# Mutating a nanobody against a Bradyrhizobium DUF6636 domain-containing protein

Target, a DUF6636 domain-containing protein from Bradyrhizobium: MVCQFYTDNGQGVLRCDIMNMETRPRRPADCDLDYGHAFEMSAKGNAERICTGDTVMDPSLPVLAYGEVWRRAGFTCRSEQAGLTCFNAMQHGFSLARGKQELF

Starting nanobody, numbered sequentially along the chain: QVQLQESGGGLVQAGGSLRLSCAASGSSSRIYFWGWYRQAPGKQREFVAISVGSATLYAGSVKGRFTISRDNAKNTVYLQMNSLEPEDTAVYYCNVIDANGEYWGQGTQVTVSA

Modelled complex:
């Protein structure tokens, strides 16, 4: 899994891609692009699985060893062998594993 | 700052069950991330389970046998451990992450005899 942090209109945004999923979600009718691999949240907003045709090309998070924590601009991510969990200060985020991807 | 106290460890025969508890105190700040980790003698600390929001994540070695849950009113996380095996013997640590940092308990010993 790869993640990118960037700023949009003065607000931090975290985007993570998972390319190795056991089950892919059904594509929504209003999505003309690829759907399923990309997850995004702003520092204060809800996390979403997004409609996008690209992948993270310029990751800004280091490769985390299992058990390591990354923190920046109100975001926190924790890497484990079973998956990656990221959340913002509003308690929104995503948990990404091969067998299950959850938003919270 | 958050202070964590684990309890519920002990000695149990293989096939048995234990329930661990971890109570958080010291701060009224929201706790976003609750985790259980374990460390056996001579081994690296190992991930067991995470609860954050409505999401849960389990290590493959405990999935189906262990259940993480929490009681937000009591500021407490639990680990229900069923079908215990000798390989589950370890010190179990509570872990919490909030907006200000990461916190660890002192641990509670779980010993599973054959």
């Amino acid at each position: 899994m790869v993640c990118q942090f960037y700023t949009d209109n003065g607000q931090g945004v975290l985007r993570c891609d998972i390319m190795n999923m056991e089950t892919r979600p059904r594509r929504p009718a209003d999505c003309d692009l690829d759907y399923g691999h990309a997850f995004e949240m702003s520092a204060k907003g809800n996390a979403e699985r997004i409609c996008t045709g690209d992948t993270v090309m310029d990751p800004s998070l280091p490769v985390l060893a299992y058990g390591e924590v990354w923190r920046r601009a109100g975001f926190t991510c924790r890497s484990e062998q079973a998956g990656l969990t990221c959340f913002n200060a509003m308690q929104h985020g995503f948990s990404l594993a091969r067998g299950k991807q959850e938003l919270f | 700052q958050v202070q964590l106290q684990e309890s519920g460890g002990g000695l149990v025969q293989a096939g048995g069950s234990l329930r661990l508890s971890c109570a958080a105190s010291g701060s009224s700040s929201r706790i976003y991330f609750w985790g259980w980790y374990r460390q056996a003698p001579g081994k690296q600390r190992e991930f067991v389970a995470i609860s954050v929001g409505s999401a849960t994540l389990y290590a493959g070695s405990v999935k189906g046998r262990f259940t993480i849950s929490r009681d937000n009113a009591k500021n407490t996380v639990y680990l229900q451990m069923n079908s215990l095996e000798p390989e589950d013997t370890a010190v179990y640590y509570c872990n919490v992450i909030d907006a200000n940092g990461e916190y660890w308990g002192q641990g509670t010993q779980v010993t599973v005899s054959a």

All structures and binding outcomes here are predictions, with no measurement behind them.

## Mutant 1

The mutation is serine 54 to threonine, in CDR2. Predicted outcome: no change in affinity. Either side chain only grazes target Glu102, Leu103 and Phe104, so the extra methyl group seems to have little to act on. The starting sequence remains the working design.

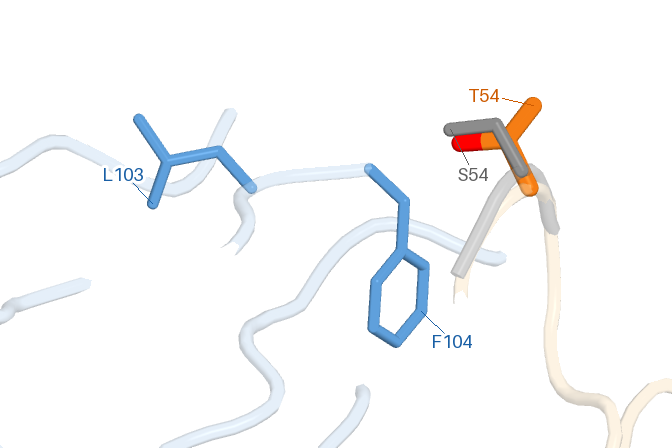
Serine 54 (gray) to threonine (orange), beside target Leu103 and Phe104 (blue). Here and below, any dashes link polar atoms that lie close in one sampled model; the text follows the consensus of the predictions, so the two can differ.

## Mutant 2

This mutant combines phenylalanine 33 to leucine, serine 54 to threonine and alanine 99 to leucine. Its computed binding is better than the working design's. In CDR1, Leu33 keeps the contacts with target Arg78 and Phe87. In CDR3, Leu99 keeps a backbone hydrogen bond to target Arg71, and Thr54 stays peripheral.

Binder Ile50 now reaches Arg78 and binder Val52 reaches Phe87, while binder Ile97 leaves Phe87. The smaller residue at 33 may let its neighbors settle, but this mutant cannot assign the credit. All three mutations enter the working design.

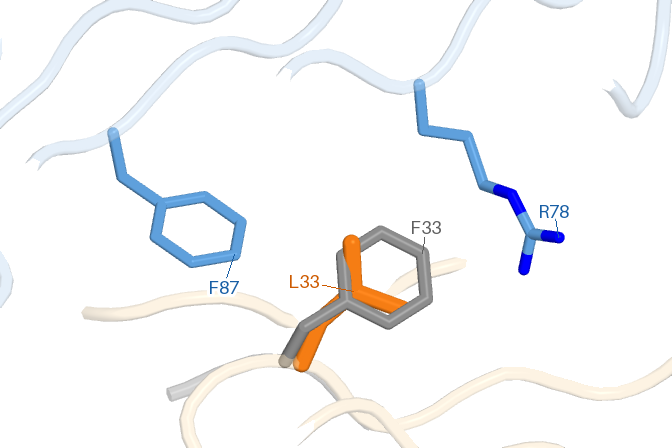
Phenylalanine 33 to leucine, with target Arg78 and Phe87.

## Mutant 3

What valine 52 to leucine does to predicted binding is weaken it greatly. This CDR2 residue lies against target Thr85, Phe87 and Phe104 before and after, and binder Arg30 even gains a hydrogen bond to target Gln91. The contacts do not explain the loss, though the longer side chain may fit this patch poorly. Val52 stays.

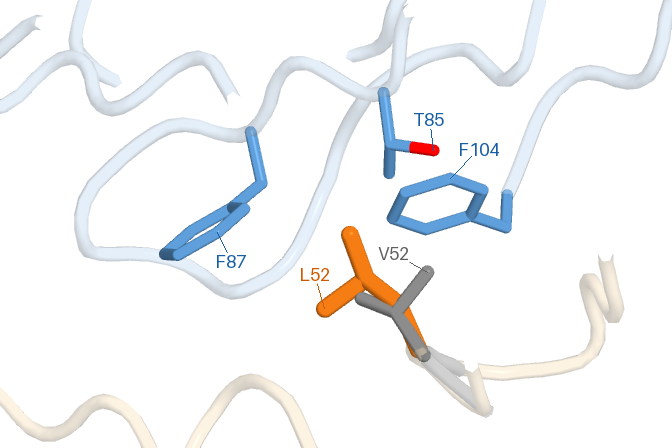
Valine 52 to leucine, with target Thr85, Phe87 and Phe104.

## Mutant 4

From what the model says, tyrosine 32 to valine, in CDR1, likely enhances binding. Tyrosine touches target Phe87, Ala89 and Gln91 and hydrogen-bonds to the Ala89 backbone. Valine keeps only Phe87 and Gln91.

In CDR3, binder Ile97 trades target Thr76 for Arg78, and the binder Gly101 backbone bonds to target Arg71. CDR2 loses contacts with target Phe87 and Phe104. A compact residue at 32 may seat the loops better, outweighing the lost hydrogen bond. Val32 joins the working design.

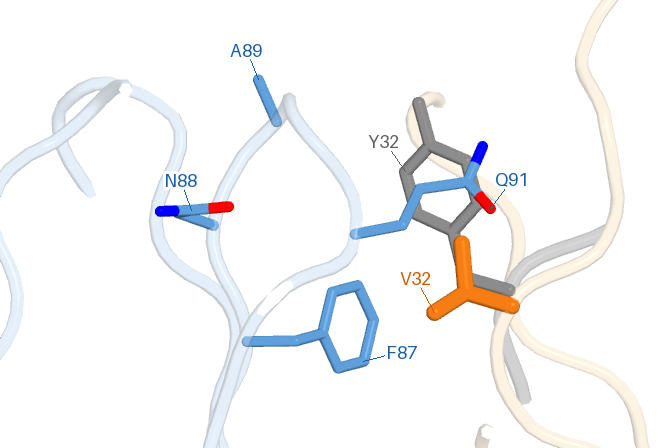
Tyrosine 32 to valine, with target Phe87, Ala89 and Gln91.

## Mutant 5

With leucine 33 to isoleucine, alanine 55 to tyrosine and threonine 56 to serine, the binder is expected to end up binding worse. Ile33 exchanges target Arg78 for Thr85. Tyr55 extends beyond target Glu102 to Ser95 and Lys100, while Ser56 makes no lasting contact.

Despite new contacts around target Phe87 and Gln91, binder Asp98 and Gly101 lose their backbone bonds to target Arg71, and binder Ile50 leaves Arg78. Loosening around both arginines may be the cost, with no single mutation identifiable as the cause. None is kept.

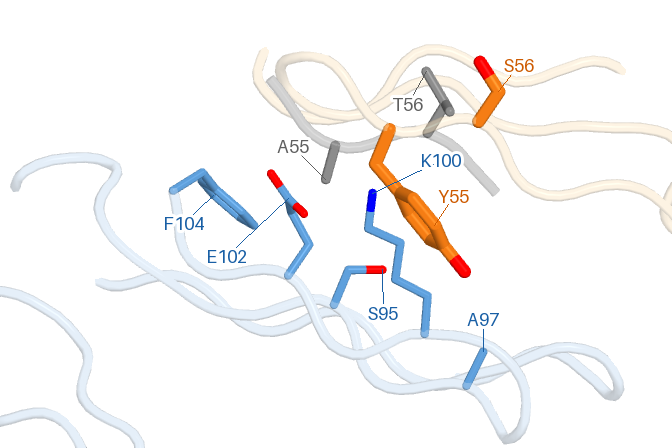
Alanine 55 to tyrosine and threonine 56 to serine, with target Ser95, Lys100 and Glu102.

## Mutant 6

The leucine 33 to phenylalanine mutant is predicted to bind less avidly than the working design. Both residues meet target Arg78 and Phe87. With the ring restored, binder Tyr37 gains a contact with Arg78, but binder Ile50 and Ile97 lose theirs, and Ile97 also leaves target Val69. The ring probably crowds its neighbors, which suggests that Leu33 contributed to the gain in mutant 2. Leucine stays.

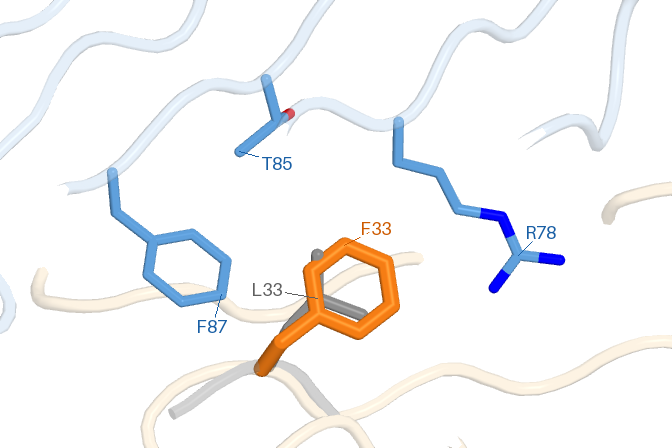
Leucine 33 to phenylalanine, with target Arg78, Thr85 and Phe87.

## Mutant 7

The mutations are alanine 55 to arginine, isoleucine 97 to tryptophan and asparagine 100 to tyrosine. Predicted outcome: a large loss of affinity. In the working design, Ala55 touches target Glu102, Ile97 nestles among target Val69, Arg78 and Phe87, and Asn100 skims target Arg71.

The mutant cannot be placed reliably, so its contacts are unknown. All three replacements are larger, and tryptophan overfilling the space at 97 is only one possible cause. The set is dropped.

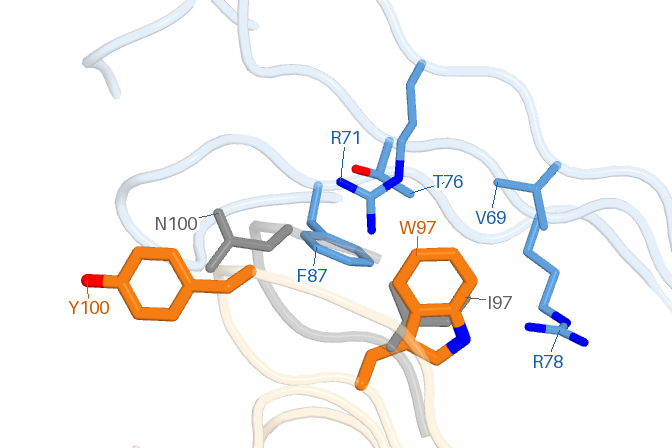
Isoleucine 97 to tryptophan and asparagine 100 to tyrosine, with target Val69, Arg71, Arg78 and Phe87.

## Mutant 8

Arginine 30 to tryptophan, leucine 57 to phenylalanine and asparagine 100 to serine are assessed together. Modelled binding is far worse. Trp30 still meets target Gln91, bonding through its backbone, and Ser100 remains marginal. In CDR2, Phe57 abandons target Ala82 and Gly83 for Ser95 and Ala97.

CDR2 gains hydrogen bonds to target Glu102, but binder Leu33, Ile97 and Gly101 lose target Phe87, Val69 and Arg71, respectively. The binder may be shifting away from its central contacts, though the cause is not isolated. The working design stands.

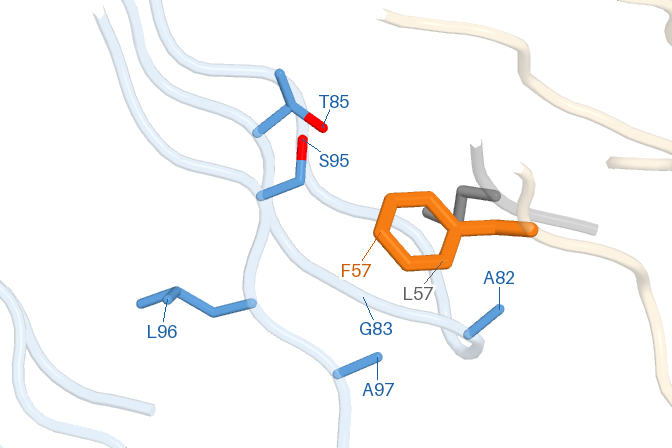
Leucine 57 to phenylalanine, with target Ala82, Gly83, Ser95 and Ala97.

## Mutant 9

Together, isoleucine 50 to leucine, tyrosine 58 to proline and isoleucine 97 to leucine are predicted to weaken binding. Leu50 moves from target Arg78 to Glu80, Leu97 swaps target Phe87 for Thr76, and position 58 still only brushes target Ala82.

Binder Leu33 also leaves Phe87, binder Leu57 leaves Ala82, and framework Tyr37 loses its hydrogen bond to Arg78. Altered side-chain branching could disturb this cluster, but so could the proline. None is carried forward.

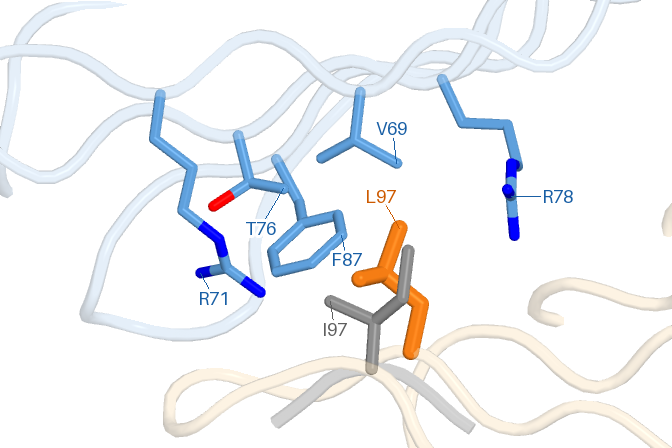
Isoleucine 97 to leucine, with target Val69, Thr76, Arg78 and Phe87.

## Mutant 10

According to the model, binder glutamate 102 to aspartate likely diminishes binding. The CDR3 salt bridge to target Arg78 survives, but binder Leu33 loses target Phe87 and binder Ile97 loses target Val69. Aspartate is one carbon shorter, so holding the bridge may pull the binder out of position. Glutamate stays.

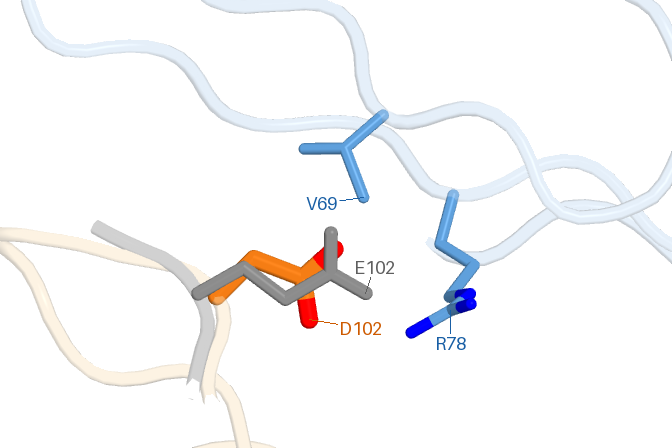
Binder glutamate 102 to aspartate, with target Val69 and Arg78.

## Mutant 11

As for glycine 101 to leucine, the binder is expected to bind about as well as before. This position bonds to target Arg71 through its backbone, which leucine can also do. A new backbone bond from binder Thr56 to target Glu102 brings no evident benefit. The working design keeps glycine.

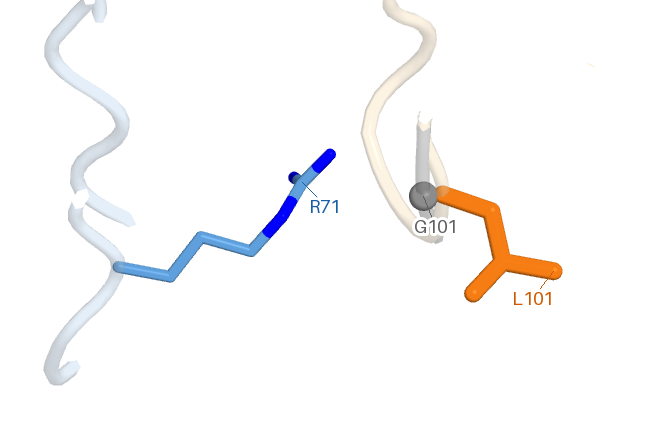
Glycine 101 to leucine, with target Arg71.

## Mutant 12

The isoleucine 97 to glutamine mutant is expected to bind less avidly than the working design. Of target Val69, Arg78 and Phe87, glutamine retains only Val69, and binder Ile50 also leaves Arg78. A polar amide is probably a poor match for this largely nonpolar patch. Ile97 stays.

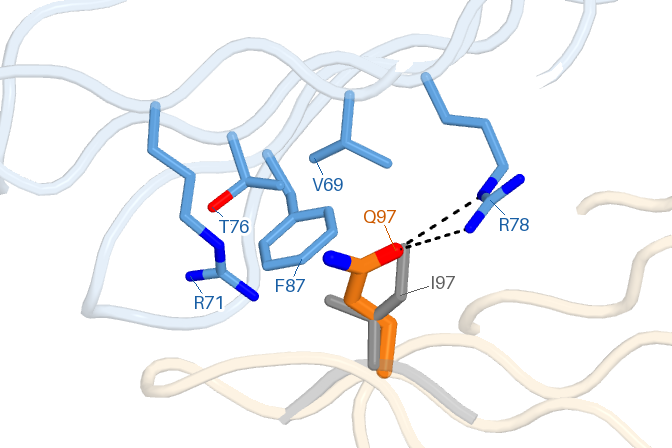
Isoleucine 97 to glutamine, with target Val69, Arg78 and Phe87.

## Mutant 13

The mutation is valine 32 to proline. Predicted outcome: a gain of affinity. Proline preserves the contacts with target Phe87 and Gln91. The binder Arg30 backbone now bonds to Gln91, and binder Ala55 regains target Phe104. Proline is compact like valine but also restricts the backbone, which may hold CDR1 in a suitable shape. Pro32 enters the working design.

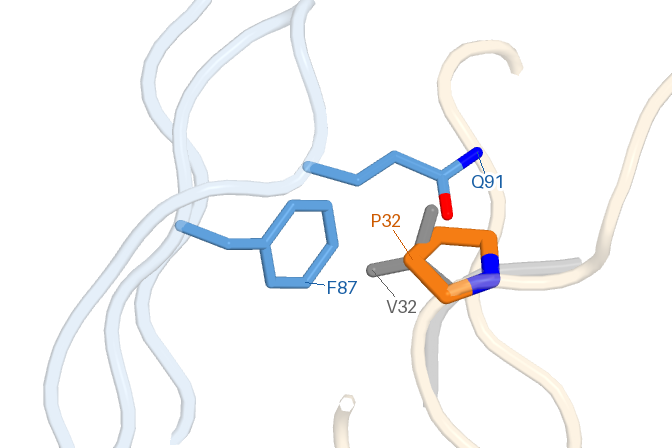
Valine 32 to proline, with target Phe87 and Gln91.

## Mutant 14

The leucine 57 to arginine mutant is judged by the model to bind worse than the working design. Arginine keeps target Ala82 and Gly83, adding a salt bridge to target Glu80 and hydrogen bonds to target Thr85 and Ser95.

However, binder Ile50, Ala55 and Ile97 lose target Arg78, Phe104 and Val69, respectively. The new polar bonds may not repay this lost packing and the cost of stripping water from a charge. Leu57 stays.

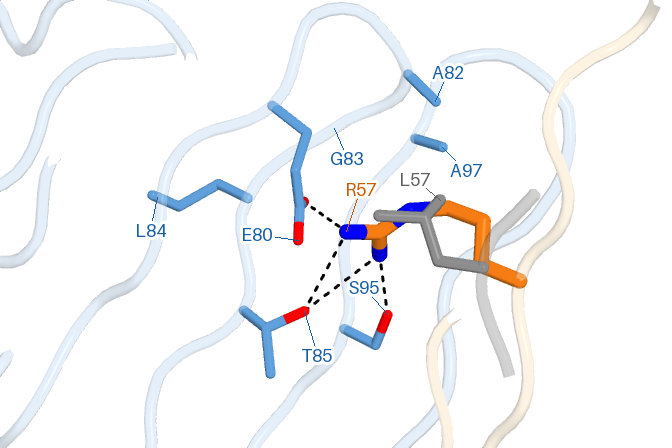
Leucine 57 to arginine, with target Glu80, Ala82, Gly83, Thr85 and Ser95.

## Mutant 15

What glycine 53 to proline does to computed binding is weaken it. Glycine hardly reaches target Phe104. Proline rests against it, as does binder Thr54, which also bonds to the target Leu103 backbone. Yet binder Val52 loses target Thr85 and binder Ala55 loses Phe104. CDR2 may need a backbone shape that glycine allows and proline does not. Gly53 stays.

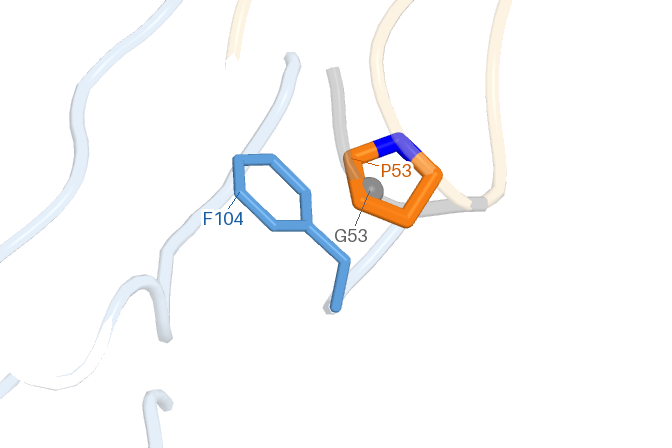
Glycine 53 to proline, with target Phe104.

## Mutant 16

From what the model says, combining leucine 57 to arginine, isoleucine 97 to leucine and asparagine 100 to aspartate likely diminishes binding. Arg57 again bonds to target Thr85 and Ser95, now without the salt bridge. Leu97 adds target Thr76 to the existing contacts, while Asp100 stays at the fringe of target Arg71 despite its opposite charge.

As with Arg57 alone, binder Ile50 loses target Arg78 and binder Ala55 loses target Phe104. Arg57 may therefore suffice to explain the result. The set is dropped.

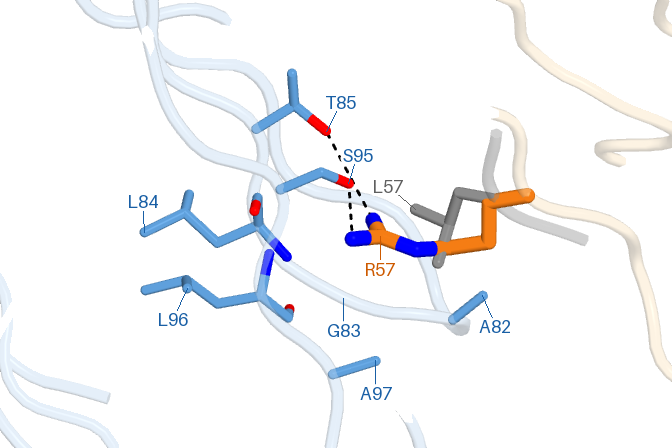
Leucine 57 to arginine, with target Ala82, Gly83, Thr85 and Ser95.

## The final design

The best design is mutant 13: QVQLQESGGGLVQAGGSLRLSCAASGSSSRIPLWGWYRQAPGKQREFVAISVGTATLYAGSVKGRFTISRDNAKNTVYLQMNSLEPEDTAVYYCNVIDLNGEYWGQGTQVTVSA

It carries Pro32, Leu33, Thr54 and Leu99. It is predicted to bind far better than the start, with a confidently modelled interface.

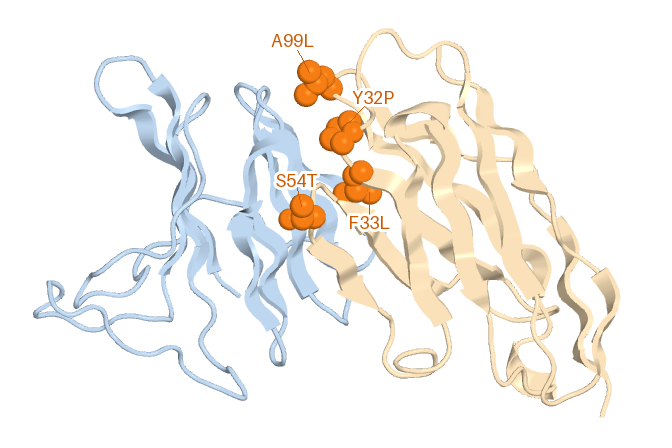
The final complex, with the target pale blue, the binder pale orange and the changed side chains as orange spheres.

## What this target wants

The predictions favor close packing around target Arg78 and Phe87. On the binder, that means a compact residue at 32, preferably proline, leucine at 33, and isoleucine at 97. Binder Ile50 supports this cluster, though it is never changed alone.

Target Arg78 also takes hydrogen bonds from binder Tyr37 and Asn95, and a salt bridge for which binder Glu102 is preferred to aspartate. Target Arg71 is held by the backbone at binder positions 98, 99 and 101.

Along CDR2, the predictions favor Val52 against target Thr85 and Phe104, glycine at 53, and leucine at 57 against target Ala82 and Gly83. Binder positions 54 and 101 tolerate the substitutions tried.

They disfavor extra bulk at binder positions 32, 33 and 52, glutamine at 97, proline at 53 and arginine at 57. New bonds at the edge of the interface tend not to improve predicted binding when the central packing loosens.